# Designing a minibinder for the loops of a bacterial phosphatase

The binder covers a patch made mostly of loops on a protein-tyrosine-phosphatase from Bacteroidota. One loop presents a tryptophan between glycines and a histidine, another carries two tyrosines, and a leucine lies nearby.

Target sequence: MRILMVCLGNICRSPLAEGIMKSKVAQNGLNWTVDSAGTGGWHSGELPDPRSRSTARQHGIDISDQRARQFRPQDFDDFDRIFVMDSQNFRDVIRQARNESDSLKVSLMLEESHPGENRSVPDPYYDDDGFEQVYQMLDDACHAFVERNIRV

Starting minibinder, 90 residues: GLEEERHYKVAEEVKNKKPKSLEYEDTDEEIKIEIEYKDGGSLKTKADKNKNFELKYKDKDGNKVEVKFKLKGDDWKESANKYLKELFPF

In silico complex, binder last:
């Protein structure tokens, strides 16, 4: 399985989601690939936000090898599942979909833990205390996804 | 130049403003970003392949600032992203 995590800048939320999913993939001996991207391109080439790196490290996850990049329509071909962090990310990715097949790959990350509730992961950029909350939300959603897909 | 200084003043003004909504378009011809802030203000930016950069800012009280200048360097998107990064740090 090939998984892409998408937020706006690819510096706060989607790097955490990538790191968490990679950790769960490794823990379960799965042969899955995980990457992340941003709907905006202005952070391209940058490390994840220091607060995201610190939060991941507190949970034993190192995301310092990641570099921000912009989402591209080619990503619809390269990935099987595209998880967006919020409803704005969803609209921005769907707007780039070329057909229904592309669109069916895209879903909110928190639909994995809270199906039918259309929950978004808040952008923690303006709330230093929000990074641990975002970590817990993403950890729960990634756990739910892995559990569902191991047993099928 | 003076216009670039006005750009940085707008960037300083908006750096702590929380977004309410954002629309984003990035093509081979142009980058357009439109944001509405929770305080009621808005920022619209456009950069294009002809190296034109512009922004239109409206604060919560309705005061408007419009800035236009030419991007420098060979890669217009790379140049534009340096200025966009100042306006959209998130």
């Amino acid at each position: 399985m090939r998984i892409l995590m998408v937020c706006l800048g690819n510096i706060c939320r989607s790097p955490l989601a990538e790191g968490i999913m990679k950790s769960k993939v490794a823990q379960n001996g799965l042969n899955w690939t995980v990457d992340s991207a941003g709907t905006g391109g202005w952070h391209s080439g940058e490390l994840p936000d220091p607060r995201s790196r610190s939060t991941a490290r507190q949970h034993g996850i190192d995301i310092s090898d990641q570099r921000a990049r912009q989402f591209r329509p080619q990503d619809f071909d390269d990935f099987d599942r595209i998880f967006v962090m919020d409803s704005q990310n969803f609209r921005d990715v769907i707007r780039q979909a070329r057909n229904e097949s592309d669109s069916l790959k895209v879903s909110l990350m928190l639909e994995e833990s809270h199906p039918g509730e259309n929950r978004s992961v808040p952008d923690p950029y303006y709330d230093d205390d929000g990074f641990e909350q975002v970590y817990q939300m993403l950890d729960d959603a990634c756990h739910a996804f892995v559990e569902r897909n191991i047993r099928v | 130049g003076l216009e670039e200084e006005r750009h940085y003043k707008v960037a300083e003004e908006v750096k702590n403003k929380k977004p309410k909504s954002l629309e984003y378009e990035d093509t081979d011809e142009e980058i357009k970003i439109e944001i509405e802030y929770k305080d009621g203000g808005s920022l619209k930016t456009k950069a294009d392949k002809n190296k034109n950069f512009e922004l239109k800012y409206k604060d919560k009280d309705g005061n408007k600032v419009e800035v236009k200048f030419k991007l420098k360097g060979d890669d217009w998107k790379e140049s534009a992203n340096k200025y966009l990064k100042e306006l959209f740090p998130f």

All structures and outcomes here are computed predictions, with no experiment behind them. Each variant is built on, and compared with, the best design so far, called the parent sequence. Target residues are marked as such; all others belong to the binder.

## The strands facing the tryptophan loop

D26, in the first strand, hydrogen-bonds to target Q70, while I33, in the second, rests against target W42. Does D26Y+I33L make the binder less effective in the model?

Result: Yes, predicted to be less effective. L33 still meets target W42, but Y26 leans on target Q70 without the hydrogen bond. That loss may be the cost, though the two changes cannot be separated.

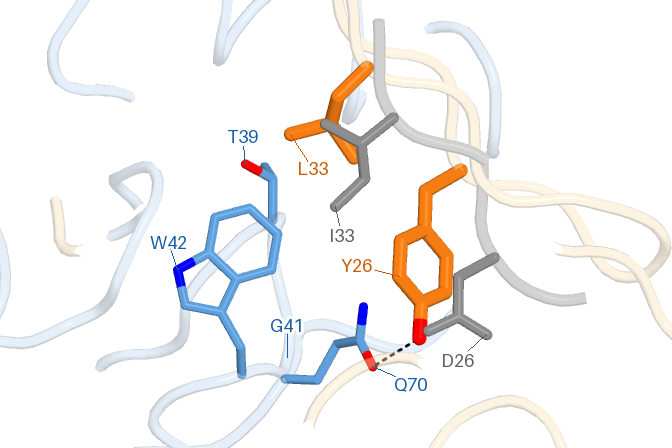
D26Y+I33L near target T39, G41, W42 and Q70, with old side chains gray, new ones orange and target residues blue. Only one of the repeated predictions is pictured each time, with dashes for its possible hydrogen bonds; some don't hold up in repeat predictions, and the text doesn't count them.

Y24, in the first strand, lies against target T39, G40 and W42, hydrogen-bonds to target Q70 and has a backbone hydrogen bond with target R95. Is Y24F a predicted improvement or a regression?

Result: An improvement, and Y24F enters the parent sequence. F24 contacts target T39, G40 and D92, with neither hydrogen bond. Burying a hydroxyl means stripping away its water, so a plain ring may suit this spot better.

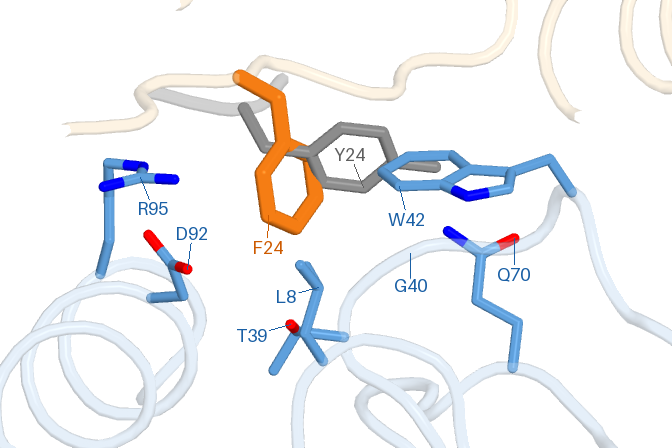
Y24F with target L8, T39, G40, W42, Q70, D92 and R95.

## The second helix, the tail and target L8

In the second helix, N81, L84 and K85 all touch target W42. N81 also hydrogen-bonds to the backbone of target G41, and K85 forms a salt bridge with target E46. F90, ending the tail, nestles against target L8, Y125 and Y126, its backbone bonding to target W42 and H43. Is N81S+L84M+K85Y+F90V a gain or a loss?

Result: Seemingly a large loss in predicted binding. The model cannot place the binder reliably. Shrinking F90 is one plausible cause among four changes.

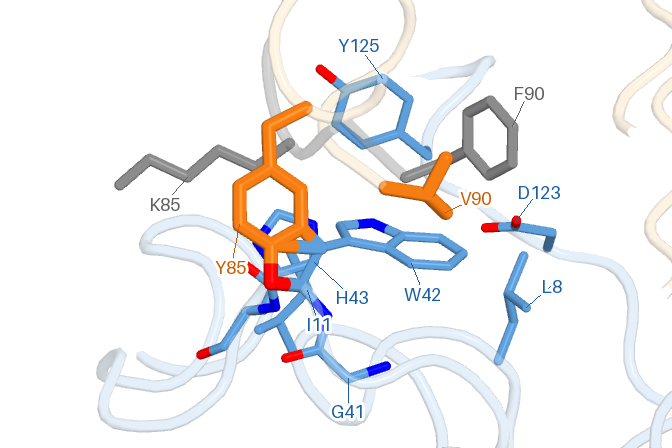
K85Y+F90V with target L8, I11, G41, W42, H43, D123 and Y125.

P89 touches target Y125 and bonds through its backbone to target H43, while F90 spans target L8, Y125 and Y126. Is P89V+F90M likely to harm binding?

Result: Yes, it is predicted to be harmful. V89 keeps proline's contacts, and M90 reaches the same side chains but loses its backbone bond to target H43. The more flexible pair may hold the tail less precisely.

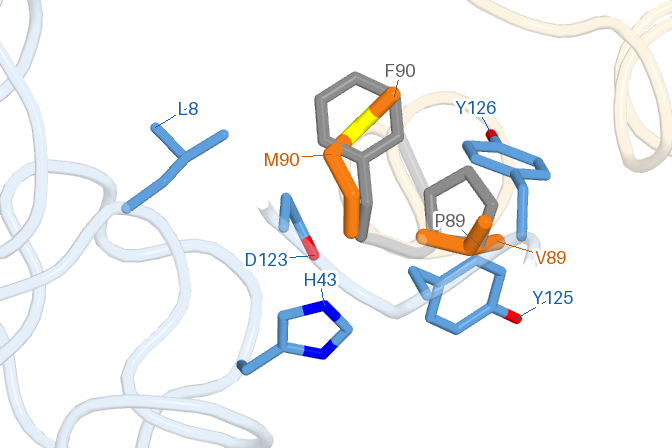
P89V+F90M with target L8, H43, D123, Y125 and Y126.

L22, in the first strand, makes a backbone hydrogen bond to target Q88. Where does L22Q belong: stronger binder, weaker binder or no change?

Result: Weaker binder, as modelled. Q22 loses that bond and only grazes target L8 and Q88. A polar amide may be a poorer neighbour for the target's leucine.

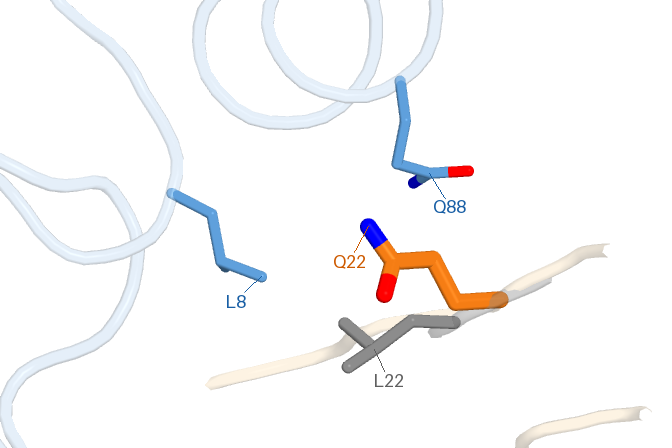
L22Q with target L8 and Q88.

N81 meets target G41 and W42, and F90's ring lies among target L8, Y125 and Y126. Does N81D+F90D make the binder less effective?

Result: Yes, far less effective in the prediction, with no dependable bound arrangement. Both changes put negative charge against largely nonpolar surface, and either could be responsible.

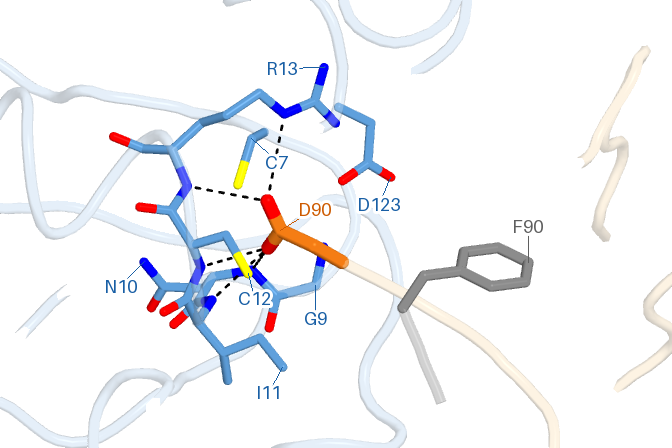
F90D with target C7, G9, N10, I11, C12, R13 and D123.

## Around target Y126 and W42

K15, in the first helix, hydrogen-bonds through its backbone to target Y126. Is K15E an improvement or a regression?

Result: Neither; predicted binding is on par, and the parent sequence keeps K15. E15 only brushes target Y126, suggesting that neither the bond nor the positive charge matters much.

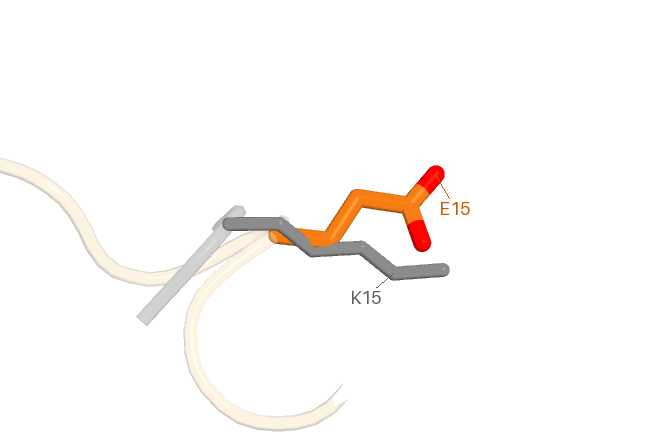
K15E, with no target residue close enough to draw.

D26 hydrogen-bonds to target Q70, while K85 touches target W42 and pairs with target E46. Would you call D26Y+K85L a gain or a loss?

Result: Seemingly a heavy loss in computed binding, and the binder's position becomes uncertain. Removing two polar links together may be too costly, though neither change is tested alone.

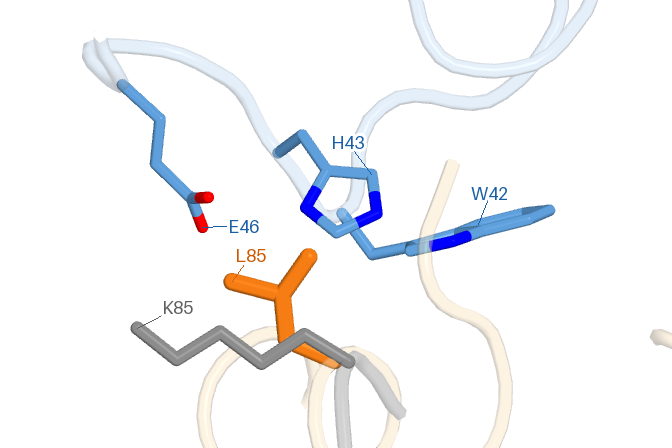
K85L laid onto the parent sequence's pose, with target W42, H43 and E46.

N16, in a loop, skims target Y126, and F24 covers target T39, G40 and D92. In the tail, F88 holds target W42 through packing and a backbone bond, and F90 meets target L8, Y125 and Y126. Is N16E+F24P+F88R+F90D likely to be harmful?

Result: Yes, predicted to be very harmful. No trustworthy complex emerges. Three interface rings disappear and proline may distort the strand, so several explanations fit.

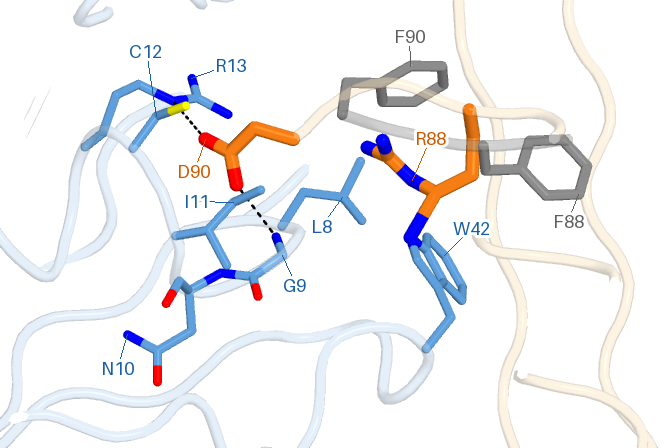
F88R+F90D with target L8, G9, N10, I11, C12, R13 and W42.

N16 and the first strand's E23 lightly touch target Y126 and Q88, respectively. N81 sits against target W42, and F90 against target L8, Y125 and Y126. Is N16Y+E23Q+N81L+F90E stronger, weaker or unchanged?

Result: A much weaker predicted binder, which the model cannot seat with confidence. A charge replacing F90 is again a suspect, as is losing the N81 amide that bonds to target G41.

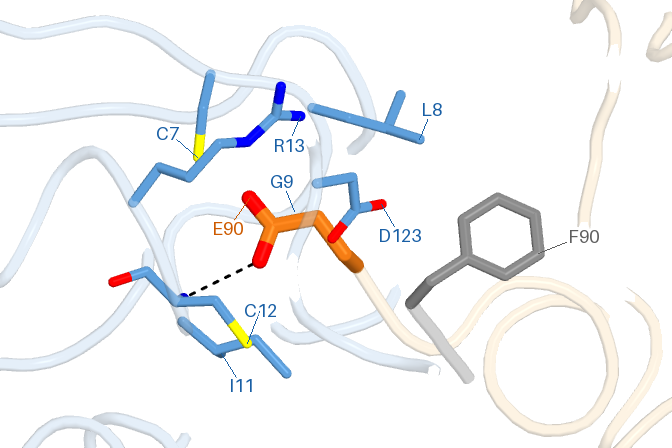
F90E with target C7, L8, G9, I11, C12, R13 and D123.

K85 and F88 both press on target W42, with K85 also bridging to target E46. Does K85I+F88H make the binder less effective?

Result: Yes, far less effective by prediction. I85 touches target W42 and H43 without the salt bridge, while H88 keeps phenylalanine's contacts. Histidine may be too polar a partner for the tryptophan, but the contacts alone do not explain so large a drop.

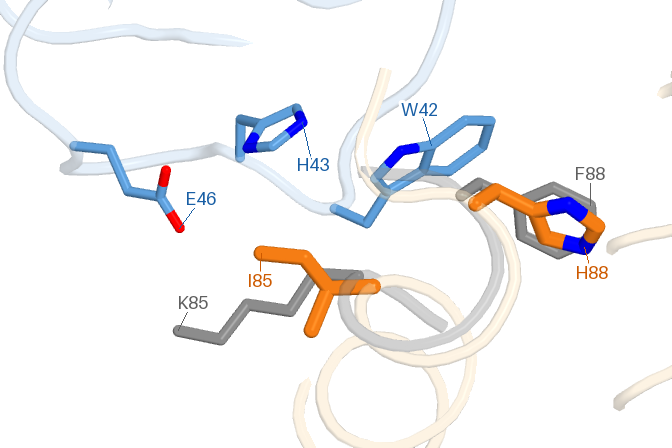
K85I+F88H with target W42, H43 and E46.

## Polar contacts near target Q88 and G41

E23 makes only glancing contact with target Q88. Is E23N an improvement or a regression?

Result: Neither; it is modelled as on par and is not kept. N23 has no lasting target contact, consistent with a position that contributes little.

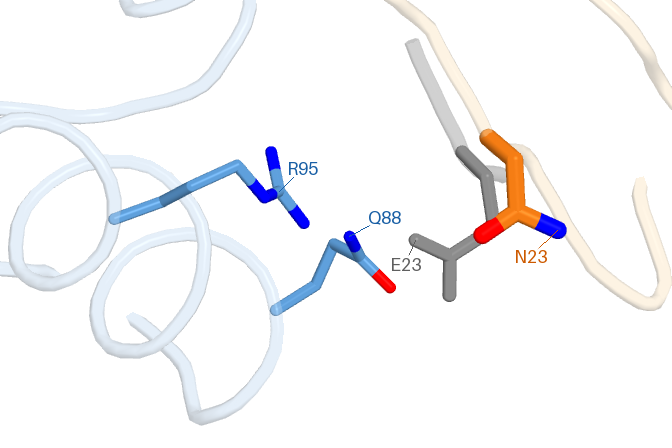
E23N with target Q88 and R95.

N16 grazes target Y126, while N81 touches target W42 and bonds to the backbone of target G41. Is N16V+N81S a gain or a loss?

Result: Seemingly a wash for predicted binding, so the parent sequence stays. V16 still grazes target Y126, and S81 touches target W42 but loses the hydrogen bond. Elsewhere, K85 leaves target W42, F24 reaches target L8 and F88 adds a backbone bond to target H43. These shifts may cancel out.

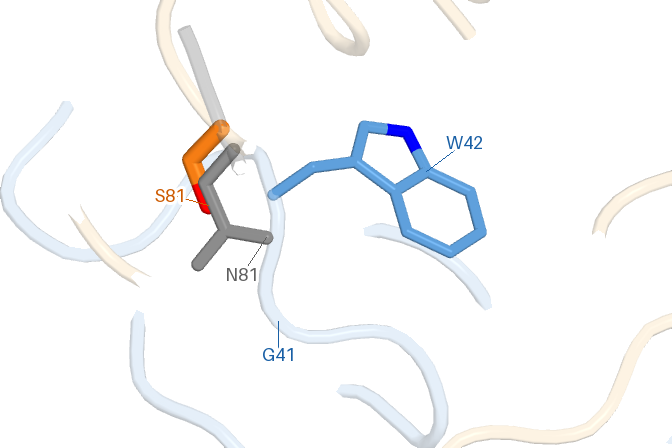
N81S with target G41 and W42.

The parent sequence thus still has N81 against target G41 and W42. Is N81K likely to harm binding?

Result: Yes, the model expects harm. Yet K81 keeps both interactions and adds packing against target G41, and F88 gains a backbone bond to target H43. The contacts do not explain the decline; perhaps a long, charged side chain is costly to confine here.

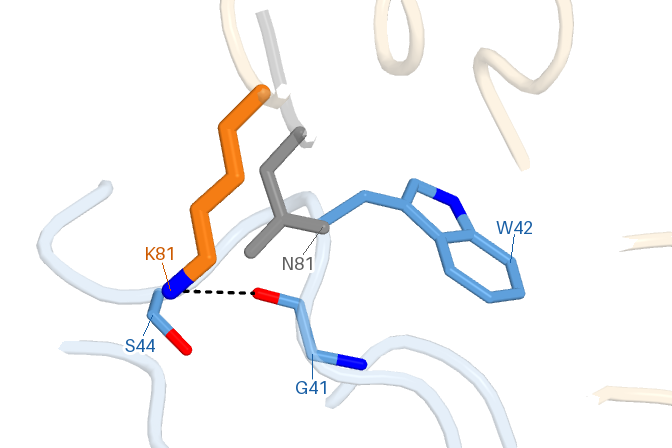
N81K with target G41, W42 and S44.

## The loop beside target Y126

K18, in the loop after the first helix, lies against target Y126. E86, in the second helix, has no stable target contact. Is K18R+E86Y stronger, weaker or unchanged?

Result: A stronger predicted binder, and both changes join the parent sequence. R18 still lies against target Y126 and now hydrogen-bonds to its backbone, while Y86 stays off the interface. F24 also gains target L8, and F88 a backbone bond to target H43. Arginine's forked hydrogen-bond donor is a plausible cause, though an indirect effect of Y86 remains possible.

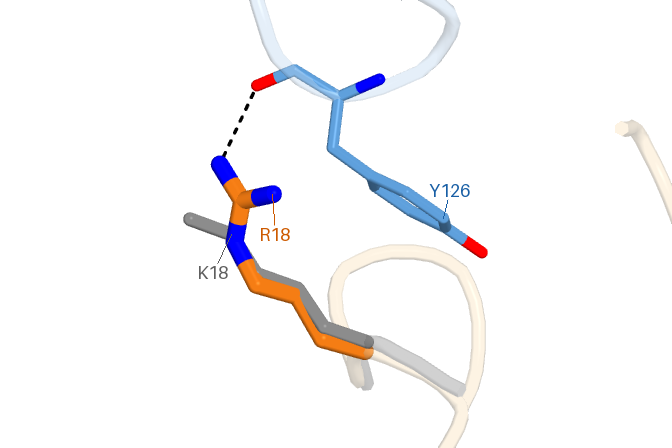
K18R with target Y126.

N16 brushes target Y126, while S21 and I35 in the strands and K82 in the second helix make no persistent target contact. Does N16H+S21E+I35V+K82E make the binder less effective?

Result: No, predicted to be more effective, and all four changes are kept. H16 still only brushes target Y126, and the other three remain without steady partners. L22 trades its bond to target Q88 for packing against target L8, and K85 loses its salt bridge. The changed residues' contacts offer no explanation, so the benefit may come from how the binder folds or sits.

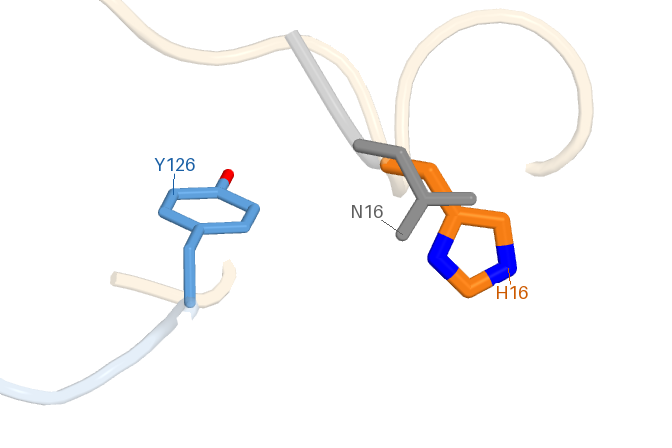
N16H with target Y126.

## The whole interface

The best design carries N16H+K18R+S21E+Y24F+I35V+K82E+E86Y. It is predicted to bind far better than the start, with a confidently modelled interface.

Final sequence: GLEEERHYKVAEEVKHKRPKELEFEDTDEEIKIEVEYKDGGSLKTKADKNKNFELKYKDKDGNKVEVKFKLKGDDWKESANEYLKYLFPF

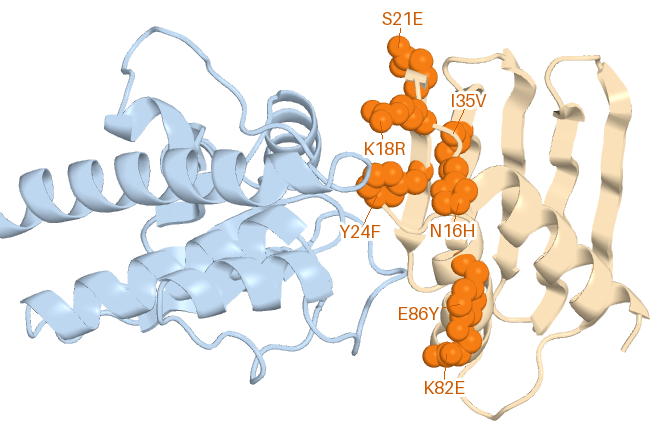
The final complex, with the target pale blue, the binder pale orange and side chains that differ from the start as orange spheres.

The predictions favor nonpolar cover for target W42, supplied by F24, I33, L84 and F88, with phenylalanine preferred to tyrosine at position 24. They also favor L22 against target L8, and a tail ending in P89 and F90, which together cover target L8, Y125 and Y126 and bond through the backbone to target H43.

Around this core, the favored design uses polar side chains: R18 for the backbone of target Y126, D26 for target Q70 and N81 for the backbone of target G41. A small polar residue seems to suit position 81, where serine is tolerated in one pairing and lysine does worse. Positions 15, 16 and 23 look permissive.

K85 is worth keeping, since every variant replacing it fares far worse, although each carries other changes and the best design lacks its salt bridge. Above all, the predictions argue against trading the tail's phenylalanines for small, polar or charged residues: every combination that does so suffers a large loss in predicted binding.